The target is an RNA polymerase sigma factor 70 region 4 type 2 domain-containing protein from Odoribacteraceae.

Target sequence: MVREDIYQELYLAITELPEDCREIFWLYFQGKNNKEIAEILSLPEKDVRACKREAIYRLKSRLGGLFFWLQIMRIV

Starting antibody Fv, numbered sequentially along each chain: VH: EVQLVESGGGLVQPGGSLRLSCAASGFTSRRNPFHWVRQAPGKGLEWVAYISPKFGGTSYADSVKGRFTISADTSKNTAYLQMNSLRAEDTAVYYCARSGEVTVTYGGRRVTAYRYYWGQGTLVTVSS VL: DIQMTQSPSSLSASVGDRVTITCRASQSIFYFLAWYQQKPGKAPKLLIYSAIRLASGVPSRFSGSRSGTDFTLTISSLQPEDFATYYCQQHLIRRLTFGQGTKVEIK

The effects described here come from computed structures and may not reflect real binding.

The first mutant combines heavy-chain A113→R, where alanine grazes target E16, with light-chain S50→R, where serine hydrogen-bonds to target T15. The pair is predicted to make the antibody bind worse. Light-chain R50 keeps the hydrogen bond and adds a salt bridge to target E16, but heavy-chain R113 gains nothing, and heavy-chain K54 and Y106 lose contacts. Fitting two long side chains near one glutamate may disturb the surrounding loops. The starting sequence remains the working design.

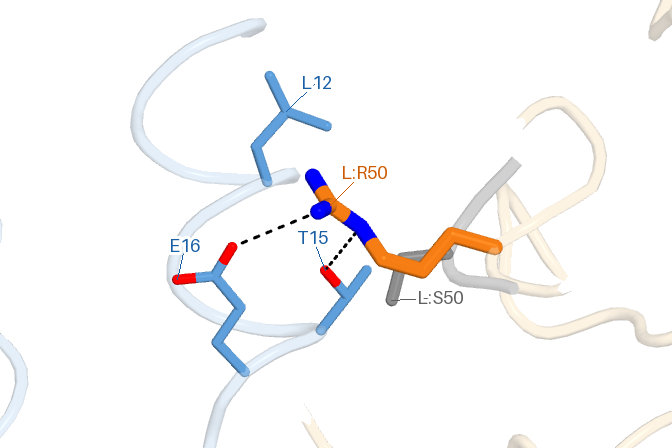
Light-chain S50→R beside target L12, T15 and E16, with the old side chain gray, the new one orange and target residues blue. These views use one predicted model apiece and draw its polar contacts as dashes; the discussion ignores those that don't recur across predictions.

Consider heavy-chain V111→H, at a contact with target R62, together with light-chain H91→Y, where histidine hydrogen-bonds to target R22 through both backbone and side chain. The pair tends to improve predicted binding and enters the working design. Heavy-chain H111 still meets target R62, while light-chain Y91 keeps the backbone bond and lies against target R22. Aromatic rings often pair well with arginine, which could explain a gain at either site.

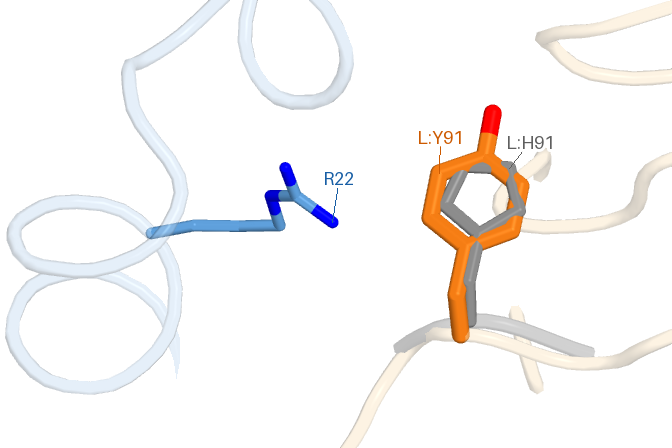
Light-chain H91→Y beside target R22.

Heavy-chain H35 hydrogen-bonds to target E19, and heavy-chain F55 covers target D20, L43, D47 and C51. Relative to the working design, H35→V with F55→H seems to disfavor complex formation in the model, so both are dropped. Valine cannot supply the hydrogen bond, and the new histidine reaches only target L43. Heavy-chain S52 and Y116 also lose their bonds to target D20 and E19. A new salt bridge from heavy-chain K54 to target D20 apparently cannot compensate.

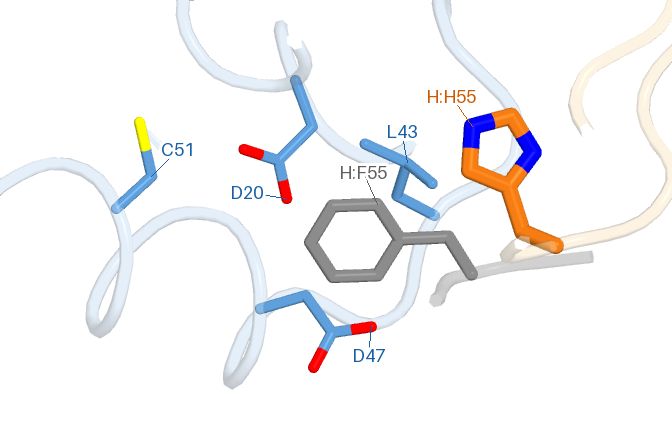
Heavy-chain F55→H beside target D20, L43, D47 and C51.

Next come heavy-chain G57→R, at a position with no stable contact, and light-chain F32→L, whose ring touches target I14, T15 and R22. In terms of predicted binding, this mutant is presumably superior, and it becomes the working design. The arginine reaches target L43 and hydrogen-bonds to the backbone of target S42. The leucine keeps T15 and R22 but gives up I14. Either the added reach or an easier fit for the smaller side chain could be responsible.

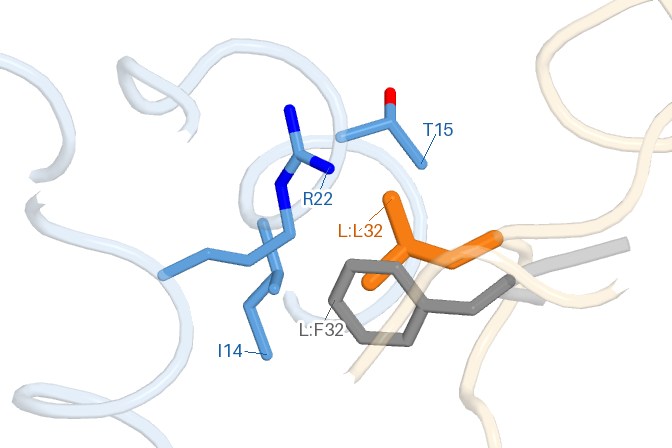
Light-chain F32→L beside target I14, T15 and R22.

Heavy-chain F55→L alters the cover over target D20, L43, D47 and C51, while heavy-chain A113→N replaces a marginal contact with target E16. Judged against the working design, this mutant's predicted hold is firmer, and both mutations stay. Leucine retains all but C51, and asparagine hydrogen-bonds to target T15 as light-chain S50 stops doing so. Heavy-chain R57 now forms a salt bridge with target E23, although light-chain R53 loses one with target E16. The new polar pairings may be better placed than the old.

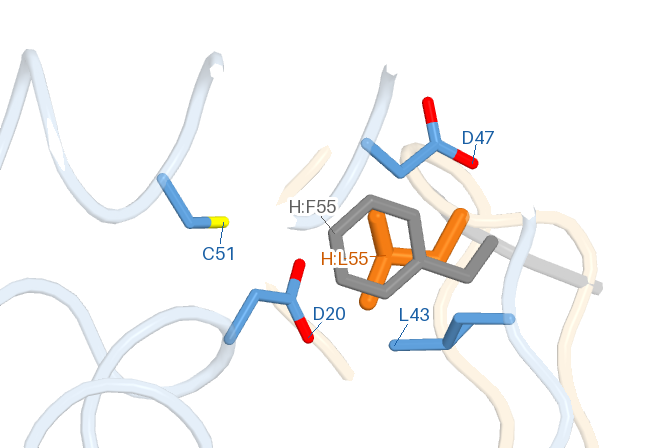
Heavy-chain F55→L beside target D20, L43, D47 and C51.

The following mutant carries heavy-chain V104→T, which has no stable contact, heavy-chain Y106→S, where tyrosine hydrogen-bonds to target E9 and touches R62, and light-chain R94→P, where arginine forms a salt bridge with target E23. Together they are predicted to make the antibody bind better, and all three join the working design. The threonine remains out of contact, the serine only brushes target R62, and the proline rests against target E23. These reduced contacts do not explain the gain, though proline may stiffen its loop.

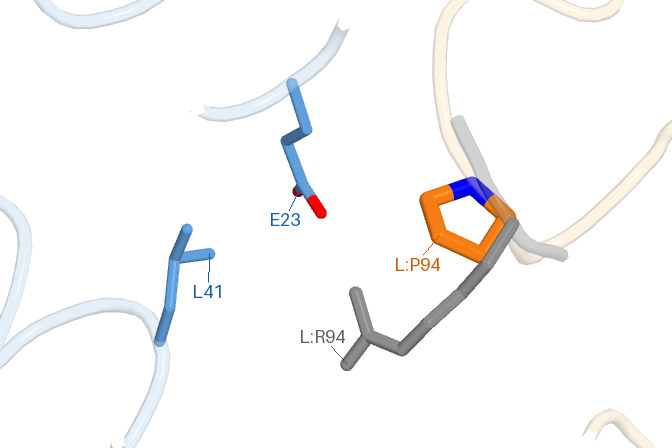
Light-chain R94→P beside target E23 and L41.

Heavy-chain S52 hydrogen-bonds to target D20, and heavy-chain R57 pairs with target E23 while touching L43. Consider S52→T with R57→L, which tends to worsen predicted binding sharply and is discarded. The model finds no reliable placement for this mutant, so its contacts cannot be read. Leucine necessarily forfeits the salt bridge, and threonine's extra methyl group might crowd target D20.

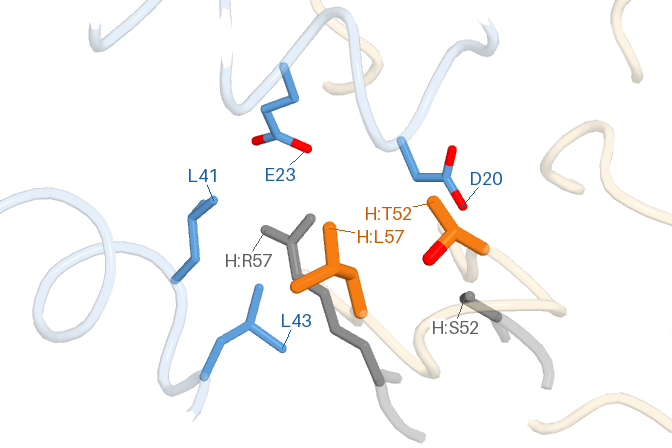
Heavy-chain R57→L and S52→T with target D20, E23, L41 and L43.

Three tyrosines change next. Heavy-chain Y114→N replaces a ring that spans target E16, L17 and P18 and hydrogen-bonds to R58. Heavy-chain Y116→W replaces a hydrogen-bond partner of target E19, and light-chain Y31→K a contact with target Q8, Y11 and L12. Relative to the working design, the trio seems to strongly disfavor the modelled complex and is rejected. The lysine keeps all three neighbors, but the asparagine bonds only to the backbone of target T15, and the tryptophan hardly reaches E19. The heavy-chain losses are the likelier cause.

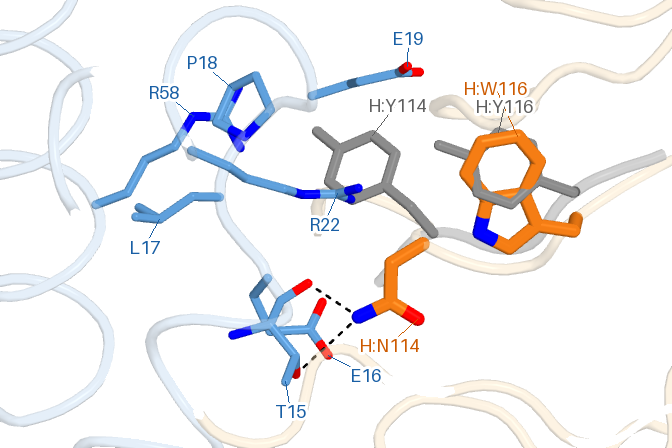
Heavy-chain Y114→N and Y116→W beside target T15 through E19, R22 and R58.

Heavy-chain L55→R changes a contact with target D20 and L43, and light-chain L92→F one with target W26. In terms of predicted binding, the mutant is presumably far inferior to the working design, which stands. The arginine touches D20 without forming a salt bridge and leaves L43, while the phenylalanine adds target R22. Heavy-chain N113 also loses target T15. As with histidine earlier, a polar residue at heavy-chain position 55 may be a poor match for this partly nonpolar patch.

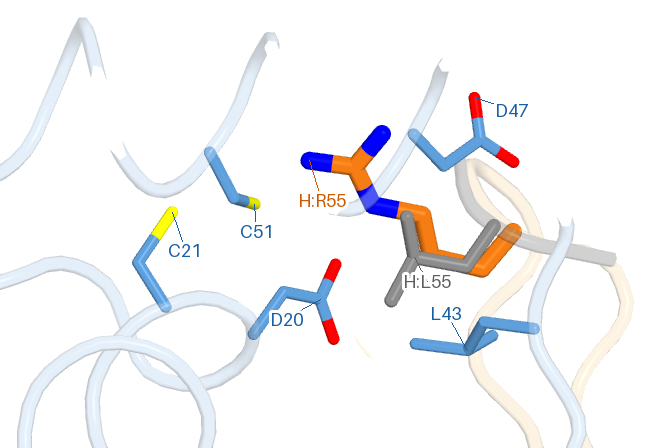
Heavy-chain L55→R beside target D20, C21, L43, D47 and C51.

Light-chain L32 touches target T15 and R22, and light-chain R53 sits near the like charge of target R62. With L32→W and R53→F, the predicted hold is much looser than the working design's, and neither is kept. Tryptophan adds target I14 and W26, and phenylalanine finds target L12. However, light-chain Q27 and F30 lose target W26 and F29, respectively, suggesting that the bulky indole gains contacts at its neighbors' expense.

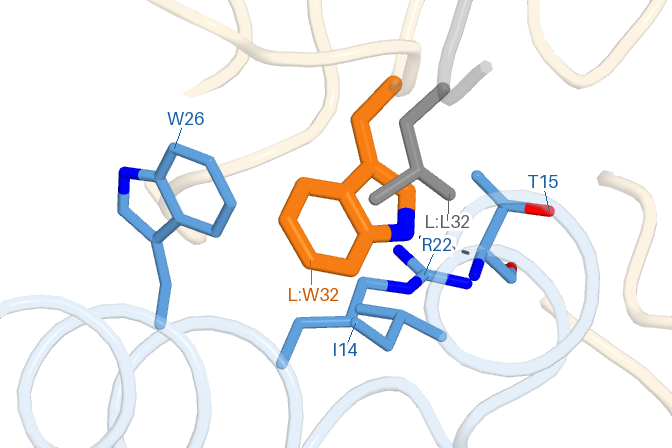
Light-chain L32→W beside target I14, T15, R22 and W26.

Another mutant joins heavy-chain Y116→F, at the hydrogen bond to target E19, with light-chain F30→L and Y31→W. These light-chain rings contact target Y11, I14, W26 and F29, and target Q8, Y11 and L12, respectively. The combination is predicted to make the antibody bind much worse and is set aside. Both new light-chain residues gain target T15, but the leucine loses F29, and heavy-chain N113 loses T15. Lacking a hydroxyl, heavy-chain F116 only skims target E19, so the missing bond plausibly contributes.

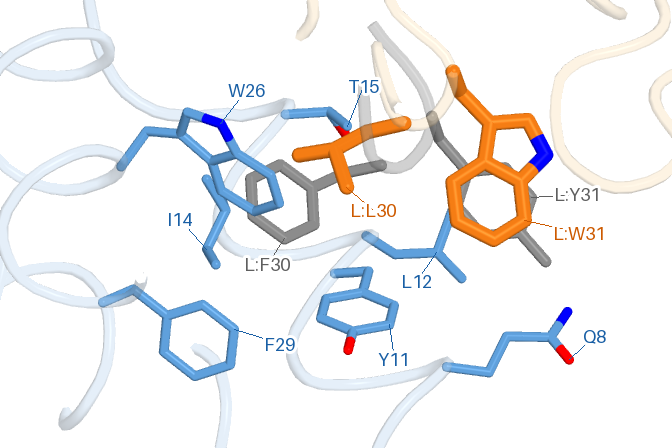
Light-chain F30→L and Y31→W beside target Q8, Y11, L12, I14, T15, W26 and F29.

Consider heavy-chain S106→K, at a faint contact with target R62, alongside light-chain L32→E, which lies against target T15 and R22. The pair tends to worsen predicted binding, leaving the working design unchanged. The lysine merely grazes target E9. The glutamate gains a salt bridge to target R22 and a hydrogen bond to W26, yet light-chain Q27 and I93 both lose W26. Stripping water from a charged group may cost more than the new bonds return.

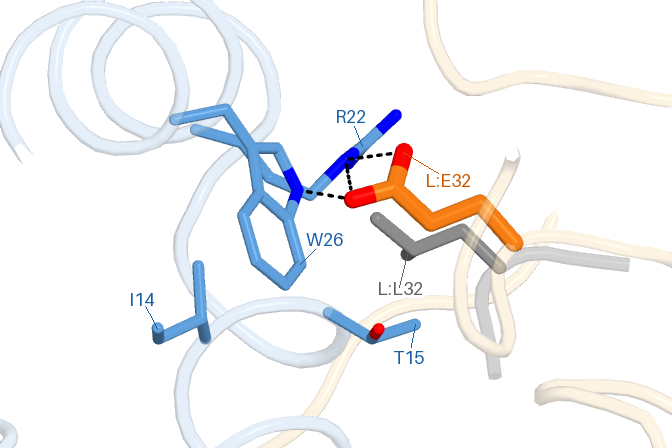
Light-chain L32→E beside target I14, T15, R22 and W26.

Heavy-chain H111 now touches target E16 and hydrogen-bonds to R62. It reverts through H111→V, accompanied by light-chain F30→L, on target Y11, I14, W26 and F29, and light-chain P94→R, on target E23. Relative to the working design, these seem to strongly disfavor complex formation in the model, and none is retained. The arginine restores its salt bridge to E23, but valine loses R62 and leucine again misses F29. Both smaller side chains probably fall short of their partners.

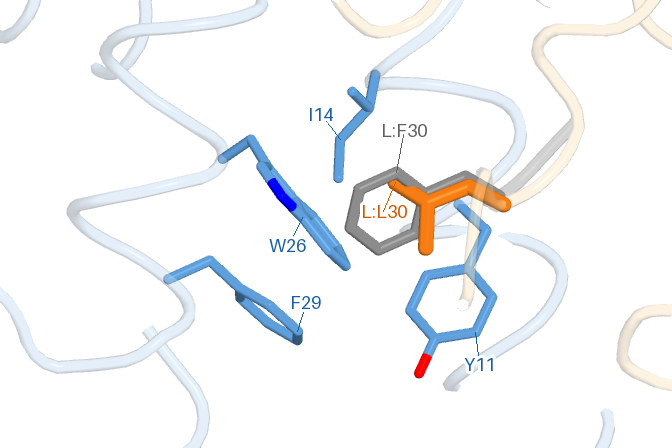
Light-chain F30→L beside target Y11, I14, W26 and F29.

Heavy-chain H111→V, at the contact with target E16 and R62, is next paired with light-chain L32→F, beside target T15 and R22. In terms of predicted binding, this double reversion is presumably far inferior, and the working design stays. Valine makes no lasting contact, while phenylalanine adds target I14 and W26 and heavy-chain N113 loses target T15. The result supports histidine, leucine or both, without separating their contributions.

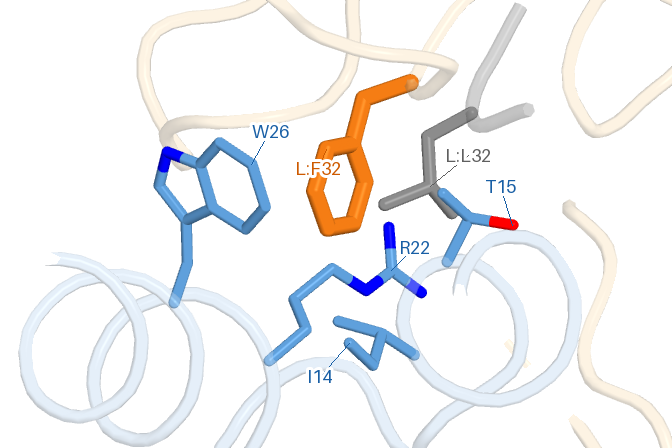
Light-chain L32→F beside target I14, T15, R22 and W26.

Heavy-chain Y114→D replaces the ring that covers target E16, L17 and P18 and bonds to R58, while light-chain L92→I reshapes a contact with target W26. Judged against the working design, this mutant's predicted hold is looser, so it is not adopted. Isoleucine keeps W26, but aspartate trades the tyrosine's contacts for target T15 and sits near the negative charge of E16. Lost coverage and repulsion are the likely causes.

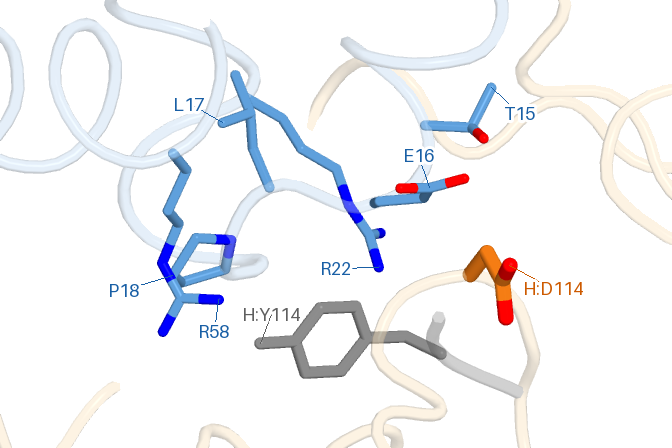
Heavy-chain Y114→D beside target T15 through P18, R22 and R58.

The best design carries heavy-chain F55→L, G57→R, V104→T, Y106→S, V111→H and A113→N, with light-chain F32→L, H91→Y and R94→P. It is predicted to bind far better than the starting antibody, through a confidently modelled interface.

Its sequence is: VH: EVQLVESGGGLVQPGGSLRLSCAASGFTSRRNPFHWVRQAPGKGLEWVAYISPKLGRTSYADSVKGRFTISADTSKNTAYLQMNSLRAEDTAVYYCARSGEVTTTSGGRRHTNYRYYWGQGTLVTVSS VL: DIQMTQSPSSLSASVGDRVTITCRASQSIFYLLAWYQQKPGKAPKLLIYSAIRLASGVPSRFSGSRSGTDFTLTISSLQPEDFATYYCQQYLIPRLTFGQGTKVEIK

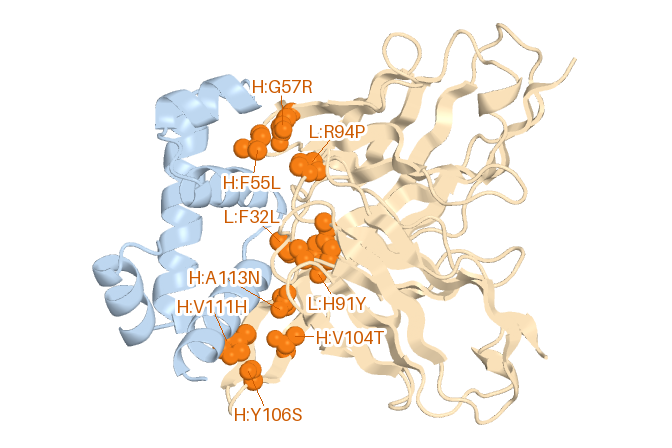
The whole final complex, with the target pale blue, the binder pale orange and side chains that differ from the start as orange spheres.

Although every mutation was tested in combination, the predictions favor a consistent pattern. Target E19 and D20 call for hydrogen-bond donors, supplied by heavy-chain H35, S52, S99 and Y116. Target L43 and E23 suit a nonpolar leucine at heavy-chain 55 and an arginine at 57. Along target T15 through P18, R58 and R62, the favored partners are heavy-chain H111, N113 and the broad ring of Y114. Target Y11, L12, I14, W26 and F29 suit aromatic and nonpolar cover from light-chain F30, Y31, L92 and I93. Light-chain Y91 and a compact L32 meet target R22, with P94 against E23.

The predictions argue against bulk or negative charge at light-chain 32, polar residues at heavy-chain 55, smaller side chains at light-chain 30 or heavy-chain 111 and 114, and removing the donors around target E19. They also caution against valuing a salt bridge alone, since several mutants gain one and are still expected to bind worse.